# Designing a minibinder for a Geminocystaceae mobile element protein

The target is a mobile element protein from Geminocystaceae.

Target sequence: MLGLRLRFRAIASQLQVLNHNAKDLNEEYLLTVAKEHYPKRFDRAVKMRADLTDSATLWEILGIDAVILLEDKEGKSIRVGVSLLDKEKNARNLVFSMKSKEGSLLREALNIEQYWVFLVKAKDFPRTKEEWIDILYREIDECPPFSGCRLIIL

Starting binder sequence: MSEKARAILGELFRAAQEATSLEEAELFERLSRFLIDWAENTGNEELAAILKEKHEIVKEVVRRLSQ

In silico complex, binder last:
Amino acid sequence: MLGLRLRFRAIASQLQVLNHNAKDLNEEYLLTVAKEHYPKRFDRAVKMRADLTDSATLWEILGIDAVILLEDKEGKSIRVGVSLLDKEKNARNLVFSMKSKEGSLLREALNIEQYWVFLVKAKDFPRTKEEWIDILYREIDECPPFSGCRLIIL
Amino acid sequence: MSEKARAILGELFRAAQEATSLEEAELFERLSRFLIDWAENTGNEELAAILKEKHEIVKEVVRRLSQ
């Protein structure tokens, strides 16, 4: 599992570089306005969000392998948080937990529109960049518009 | 765990200790429980142990503000 996660994070980091995003600046403005109206509650959330978007701390604190911008078939950019697991019970528990009120606060803090848990059972699949890209774009193209948290069995 | 990750956790629990209302403290208590369960499900036993220890601090804040 560790070697798979490291390969996935490397691929995801490359995809994030390709998807340079001016939208993050607009979201910082909106959070600044919220800070002016609710300073104590939103000031902590803004700081936590900025600190948690670093890929190393996403893994170390949250076990999130990446947050990726993916374009759907209509050209809409969607921010997707991804965790890779090999134990079905734990994968189902993560999806359930991310649907909770607390999970919704975490998704808002990380600016995640979709959260996907991939249950990866095979040793050698997915392995390559091409295999992962094919999986990610298949899943974003098939993504239900109102489903925020998904378990994907590979 | 890296120094940066430890600093982020420290800032979170420092914010919980500074809570001035029961509603705010109870929010931090629910978030703390969520993070413990989350850490266990990701298999991060070291983080789960740290969070469980820190959770007692949040419970004390809730108890104090509920009096």

Every structure and binding effect here is a computed prediction, not a measurement.

## Trial 1

Would the p.Ala19Ser variant be preferred over the starting binder, our first reference?

Result: No; neither is predicted to bind better. Neither side chain at this binder loop position steadily touches the target. Elsewhere, binder Glu18 loses its salt bridge to target Arg44 at no evident cost. The reference stays.

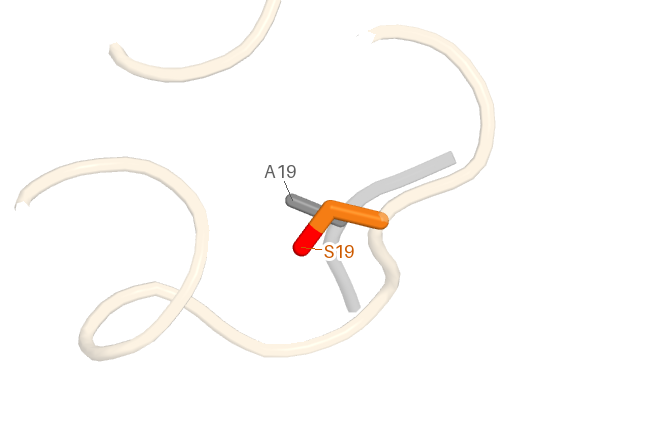
The p.Ala19Ser swap, old side chain gray and new orange, with no target residue (blue in close-ups) near enough to draw. Throughout, dashed lines are the polar contacts of just the one model drawn; only those that persist from model to model count as bonds in the text.

## Trial 2

If we make p.Trp38Val, do we lose predicted affinity?

Result: No, we gain a great deal, and this becomes the reference. On the binder's second helix, tryptophan contacts target Leu62, Leu94, Ser97, Met98 and Tyr115 and hydrogen-bonds to the Leu62 backbone. Valine keeps only the leucine packing, while binder Phe34 now reaches target Met98 and binder Ser2 adds a backbone hydrogen bond to target Glu60. A compact hydrophobic side chain probably lets its neighbors settle better.

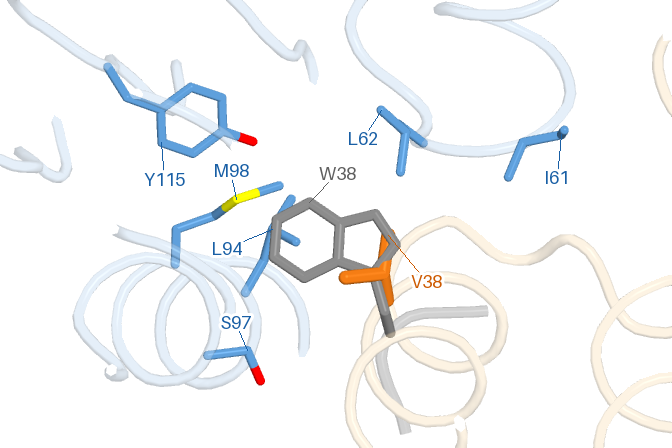
The p.Trp38Val swap beside target Leu62, Leu94, Met98 and Tyr115.

## Trial 3

Is this binder improved by p.Val38Gln?

Result: It appears not; predicted binding worsens. Glutamine trades packing against target Leu62 and Leu94 for hydrogen bonds to the target's Leu62 backbone and Ser97. These may not repay the cost of taking a polar amide out of water.

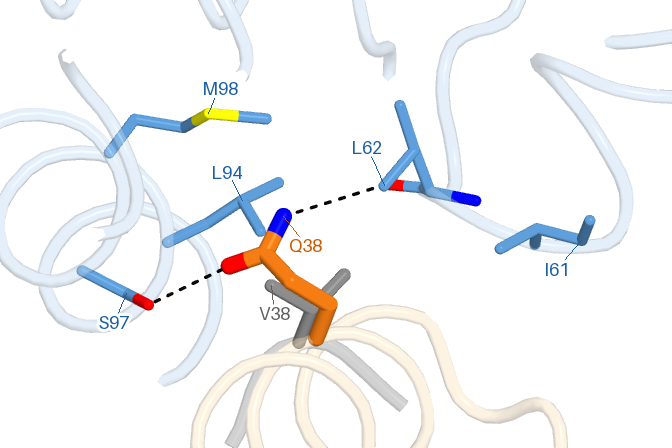
The p.Val38Gln swap beside target Leu62, Leu94 and Ser97.

## Trial 4

How does p.Lys4Arg/p.Asn41Glu compare with the reference in predicted affinity?

Result: It matches closely and is not kept. Binder Arg4 hydrogen-bonds to the backbone of target Leu52, whereas lysine only grazes target Thr57. At binder position 41, the hydrogen bond moves from target Asn93 to Ser97. Despite extra packing along the first helix, there is no net gain.

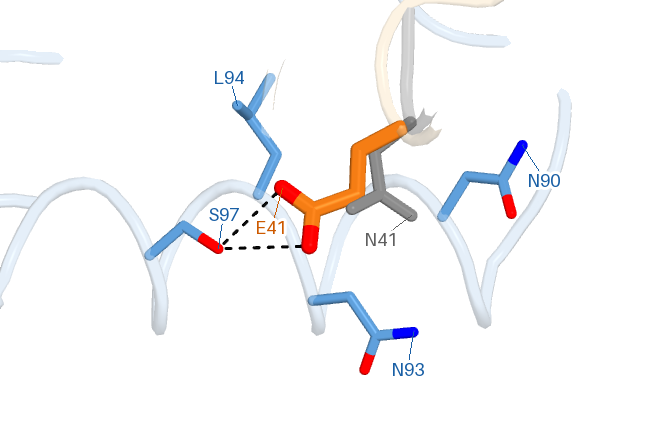
The p.Asn41Glu swap among target Asn90, Asn93, Leu94 and Ser97.

## Trial 5

Would p.Ser2Ala/p.Glu24Val be preferred for engaging the target?

Result: No, the reference is predicted to bind better. Binder Ala2 keeps the backbone hydrogen bond to target Glu60 but cannot make serine's hydroxyl bond. That loss is a plausible cause, although the swap at binder position 24, which has no stable target contact, may contribute.

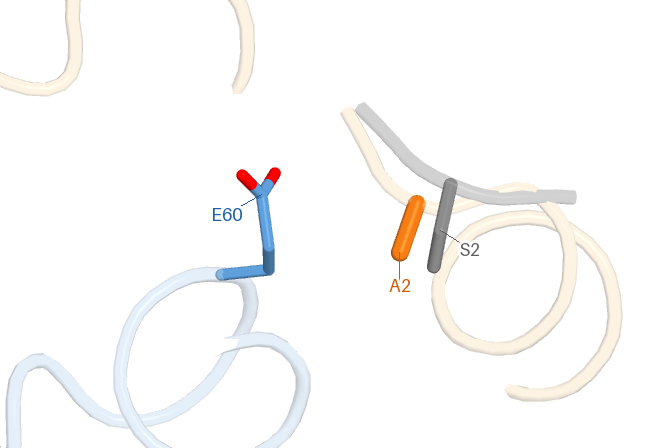
The p.Ser2Ala swap at target Glu60, with the old binder overlaid on the new pose.

## Trial 6

Does p.Glu24Met/p.Phe34Tyr cost us predicted affinity?

Result: Yes, it falls sharply. Binder position 24 still lacks a partner, and Tyr34 touches the same target residues as phenylalanine: Ser97, Met98, Glu102, Gly103 and Leu106. The contacts do not explain the drop. Perhaps the added hydroxyl fits poorly, but neither swap is tested alone.

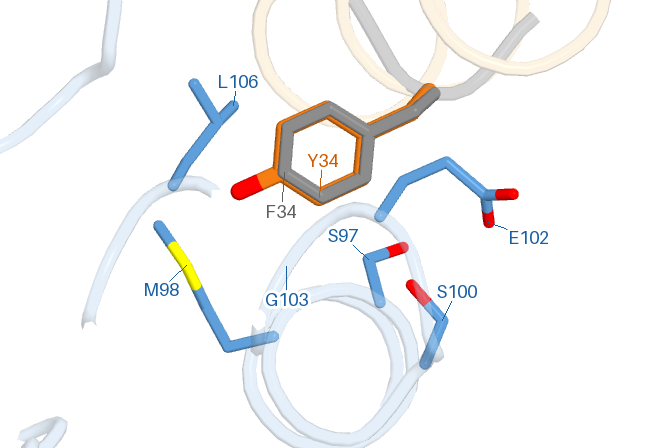
The p.Phe34Tyr swap among target Ser97, Met98, Glu102, Gly103 and Leu106.

## Trial 7

Does p.Glu11Ile/p.Arg14Glu improve the binder?

Result: It appears not; predicted binding hardly changes, and the reference stands. Neither of these positions on the binder's first helix holds a target contact before or after, which may be why their charges can change.

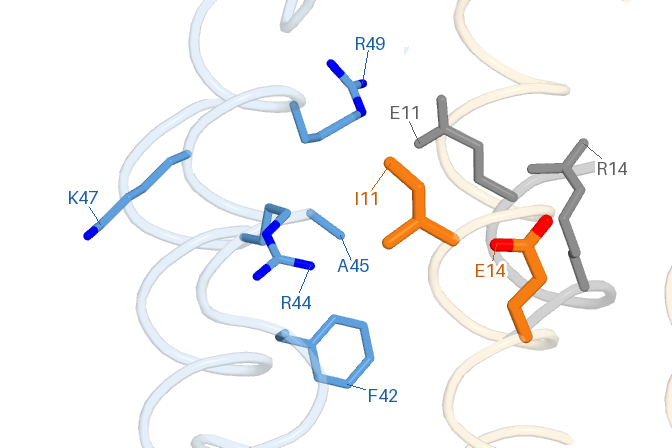
The p.Glu11Ile/p.Arg14Glu swaps near target Phe42, Arg44, Lys47 and Arg49.

## Trial 8

Would we choose p.Leu27Glu/p.Arg30Gly over the reference?

Result: Yes, it is predicted to bind better, and both swaps carry forward. Binder position 27 has no lasting contact either way. Gly30 gives up arginine's packing and salt bridge with target Glu102, while binder Thr42 gains contact with target Gly63. Removing a long side chain may help the helix seat itself, though the credit belongs to the pair.

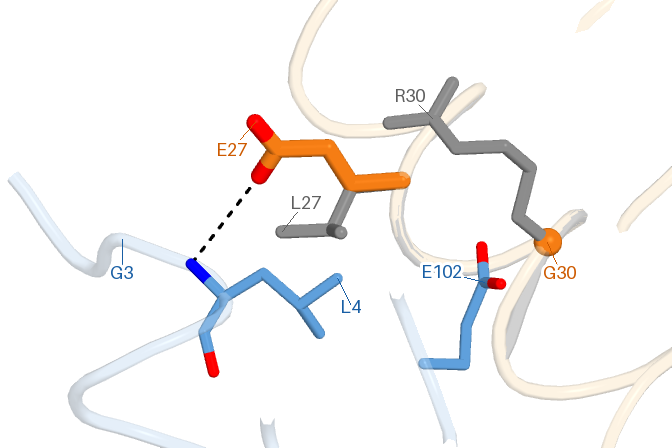
The p.Leu27Glu/p.Arg30Gly swaps near target Gly3, Leu4 and Glu102, old binder overlaid.

## Trial 9

If we make p.Leu12Met/p.Glu24Arg, does modeled affinity fall?

Result: No, it holds about level, and the reference stays. Neither binder position engages the target consistently with either side chain, which fits a neutral outcome.

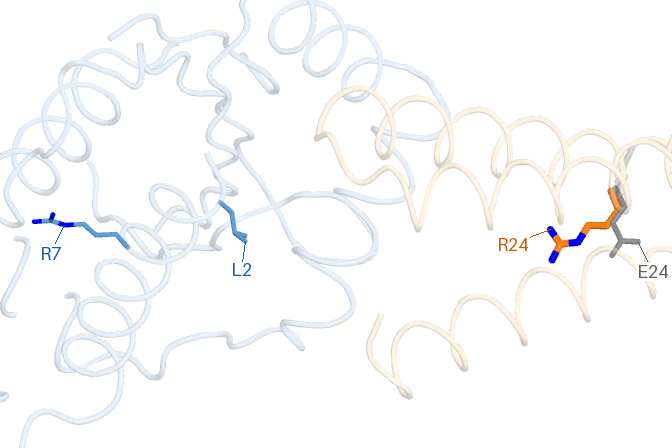
The p.Glu24Arg swap near target Leu2 and Arg7.

## Trial 10

Is p.Glu27Ile/p.Phe34Ile an improvement?

Result: It appears not; modeled binding weakens. Binder Ile27 picks up target Arg41, but Ile34 loses the ring's contacts with target Met98 and Leu106. Among other rearrangements, binder Asn44 loses its hydrogen bond to the target's Glu60 backbone. Isoleucine may be too short to replace the ring.

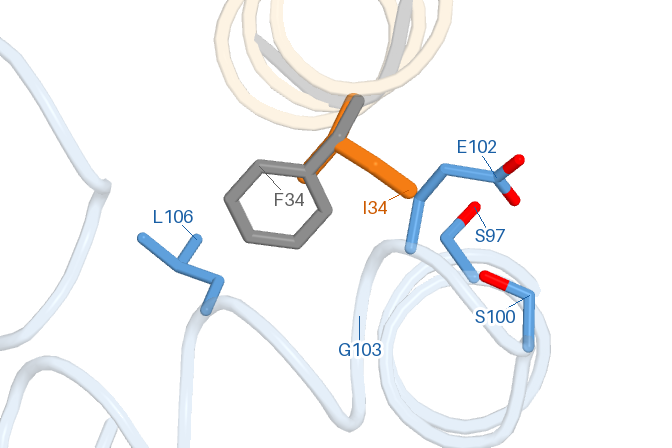
The p.Phe34Ile swap beside target Ser97, Glu102, Gly103 and Leu106, old binder overlaid.

## Trial 11

Where does p.Leu12Ile/p.Val38Lys stand against the reference in predicted affinity?

Result: It falls far short. Binder position 12 remains without a steady partner. Lys38 lies against target Leu62, Leu94 and Met98 and hydrogen-bonds to the Leu62 backbone. A charge among these hydrophobic residues is the likelier problem, consistent with the glutamine result, although this trial does not isolate it.

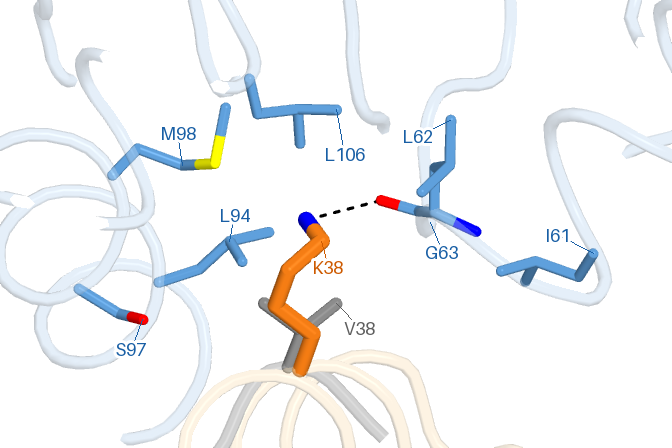
The p.Val38Lys swap among target Leu62, Leu94 and Met98.

## Trial 12

Would p.Ala15Gln be preferred over the reference?

Result: No; the two are predicted to bind about equally. Unlike alanine, binder Gln15 brushes target Arg44 and Lys47. The pose shifts and binder Glu27 meets target Arg41, but these contacts seem to add little.

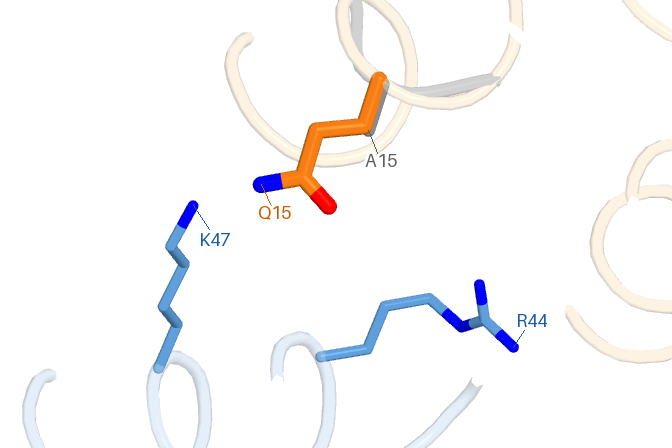
The p.Ala15Gln swap near target Arg44 and Lys47, old binder overlaid.

## Trial 13

Do we lose predicted affinity with p.Gly30Arg/p.Leu51Thr?

Result: Yes, it falls. Binder Arg30 restores the salt bridge to target Glu102, so the weaker design again has this ion pair. However, binder position 51, though without stable target contacts, could also matter, since threonine suits helices less well than leucine.

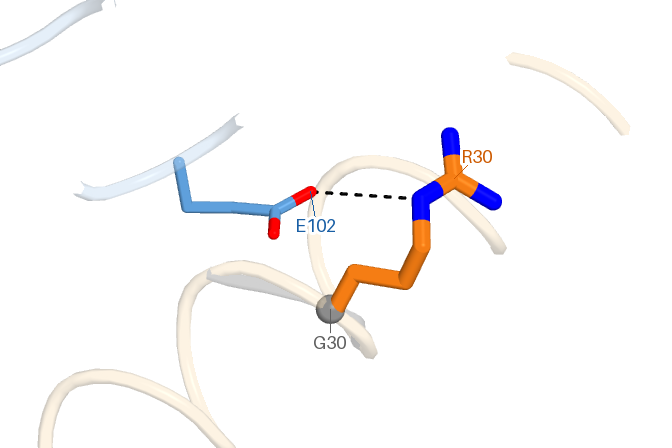
The p.Gly30Arg swap at target Glu102, old binder overlaid.

## Trial 14

Is the binder improved by p.Glu27Asp?

Result: It appears not; the prediction is much the same, so glutamate stays. Binder Asp27 forms a salt bridge with target Lys101 that glutamate lacks. Water competes for charged groups, which may leave little net benefit.

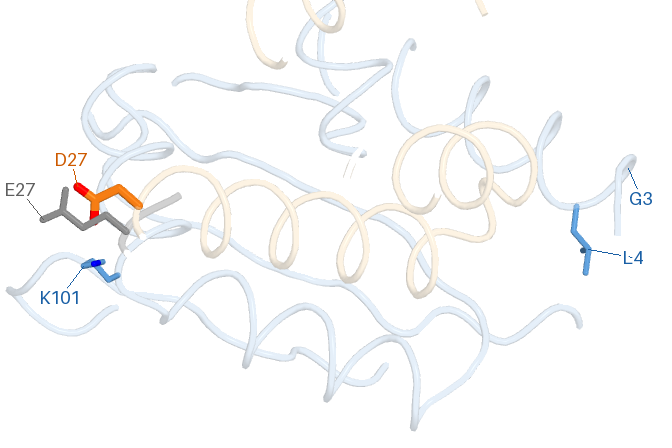
The p.Glu27Asp swap near target Gly3, Leu4 and Lys101.

## Trial 15

How does the modeled affinity of p.Leu9Trp/p.Leu31Val compare?

Result: It falls short of the reference. Binder Trp9 rests on target Ile61, as leucine does, while binder position 31 goes from skimming target Glu102 to contacting target Phe8. Binder Asn44 loses its bond to the target's Glu60 backbone. Tryptophan's bulk might disturb that region, but either swap could be responsible.

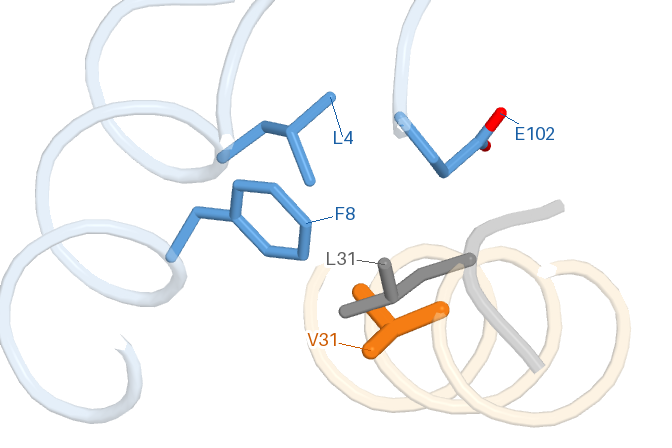
The p.Leu31Val swap near target Leu4, Phe8 and Glu102.

## Trial 16

Would p.Asn41Tyr be the better choice for engaging the target?

Result: No; predicted binding is similar, and asparagine stays. In a shifted pose, binder Tyr41 still touches target Asn90 and Asn93 and adds Leu94, but loses the hydrogen bond to Asn93. The new packing may offset that loss.

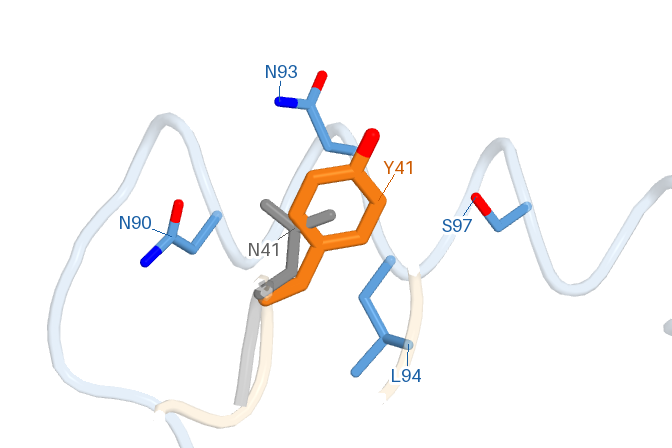
The p.Asn41Tyr swap beside target Asn90, Asn93 and Leu94, old binder overlaid.

## Trial 17

If we make p.Asp37Asn, do we give up predicted affinity?

Result: No, it is about the same, and the reference stands. Both acid and amide only graze target Ser97, so the charge here seems unimportant.

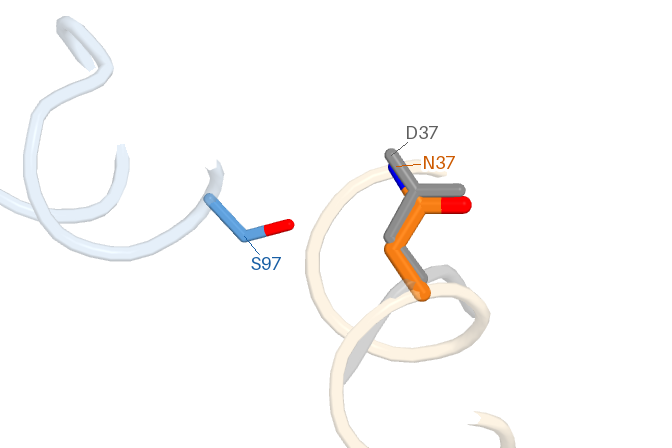
The p.Asp37Asn swap beside target Ser97.

## Trial 18

Does p.Ser2Asn/p.Phe34Tyr make a better binder?

Result: It appears not; predicted binding is far worse. Binder Asn2 replaces serine's side-chain bond to target Glu60 with one to the target's Ala56 backbone. Binder Tyr34 loses target Met98, and binder Asn44 releases the target's Glu60 backbone. Both Tyr34 variants fare very poorly with different partner swaps, which casts suspicion on the hydroxyl without proving it responsible.

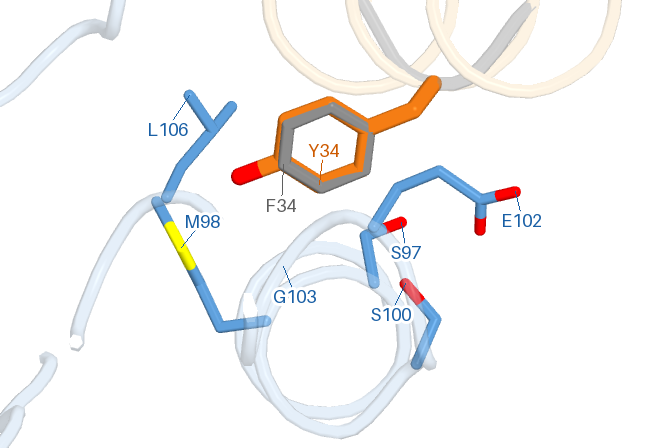
The p.Phe34Tyr swap among target Ser97, Met98, Glu102 and Leu106, old binder overlaid.

## Trial 19

How does p.Glu27Phe/p.Phe34Ala compare with the reference in computed affinity?

Result: It falls far short. Binder Ala34 loses the ring's packing and only skims target Glu102. The pose shifts, and binder Ile8 leaves target Ile61. Binder Phe27 finds target Tyr38 and Leu105, but a ring there apparently cannot compensate.

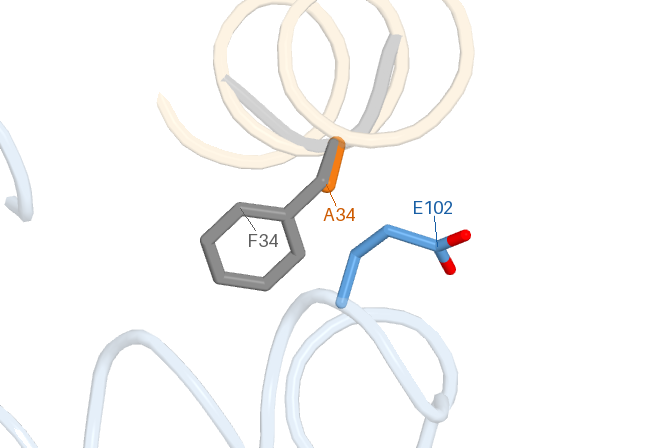
The p.Phe34Ala swap near target Glu102, old binder overlaid.

## What the target wants

The best design carries p.Leu27Glu/p.Arg30Gly/p.Trp38Val and is predicted to bind far better than the start, with a confidently modeled interface.

Final binder sequence: MSEKARAILGELFRAAQEATSLEEAEEFEGLSRFLIDVAENTGNEELAAILKEKHEIVKEVVRRLSQ

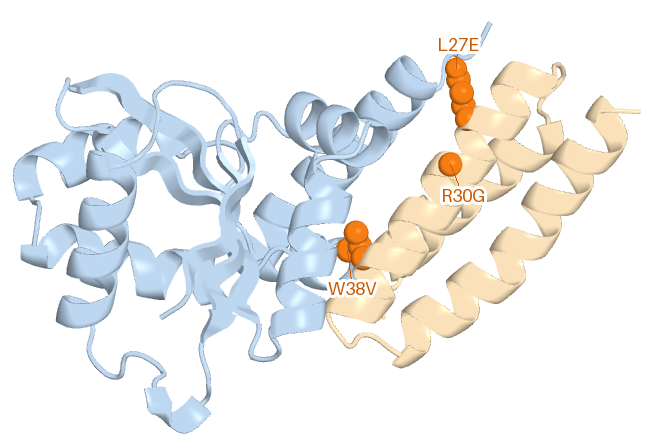
The final complex, target pale blue and binder pale orange, with side chains changed from the start as orange spheres.

The predictions favor a closely fitted hydrophobic center on the binder's second helix: a small valine at 38 against target Leu62 and Leu94, and phenylalanine at 34 against target Ser97, Met98, Glu102, Gly103 and Leu106. Binder Ala5, Ile8, Leu9 and Leu47 provide nonpolar packing around target Ile61, and binder Thr42 meets target Gly63 and Leu94.

Small polar side chains complete the favored interface, with binder Ser2 and Asn44 hydrogen-bonding to target Glu60. Binder Asn41 bonds to target Asn93, though variants with glutamate or tyrosine there do about as well.

The predictions argue against bulky, polar or charged residues at binder position 38. On the evidence of paired swaps only, they also disfavor replacing binder Phe34 or Ser2, and prefer glycine to arginine at 30. An added hydrogen bond or salt bridge is no assurance of better predicted binding; the fit of the hydrophobic center appears to matter more.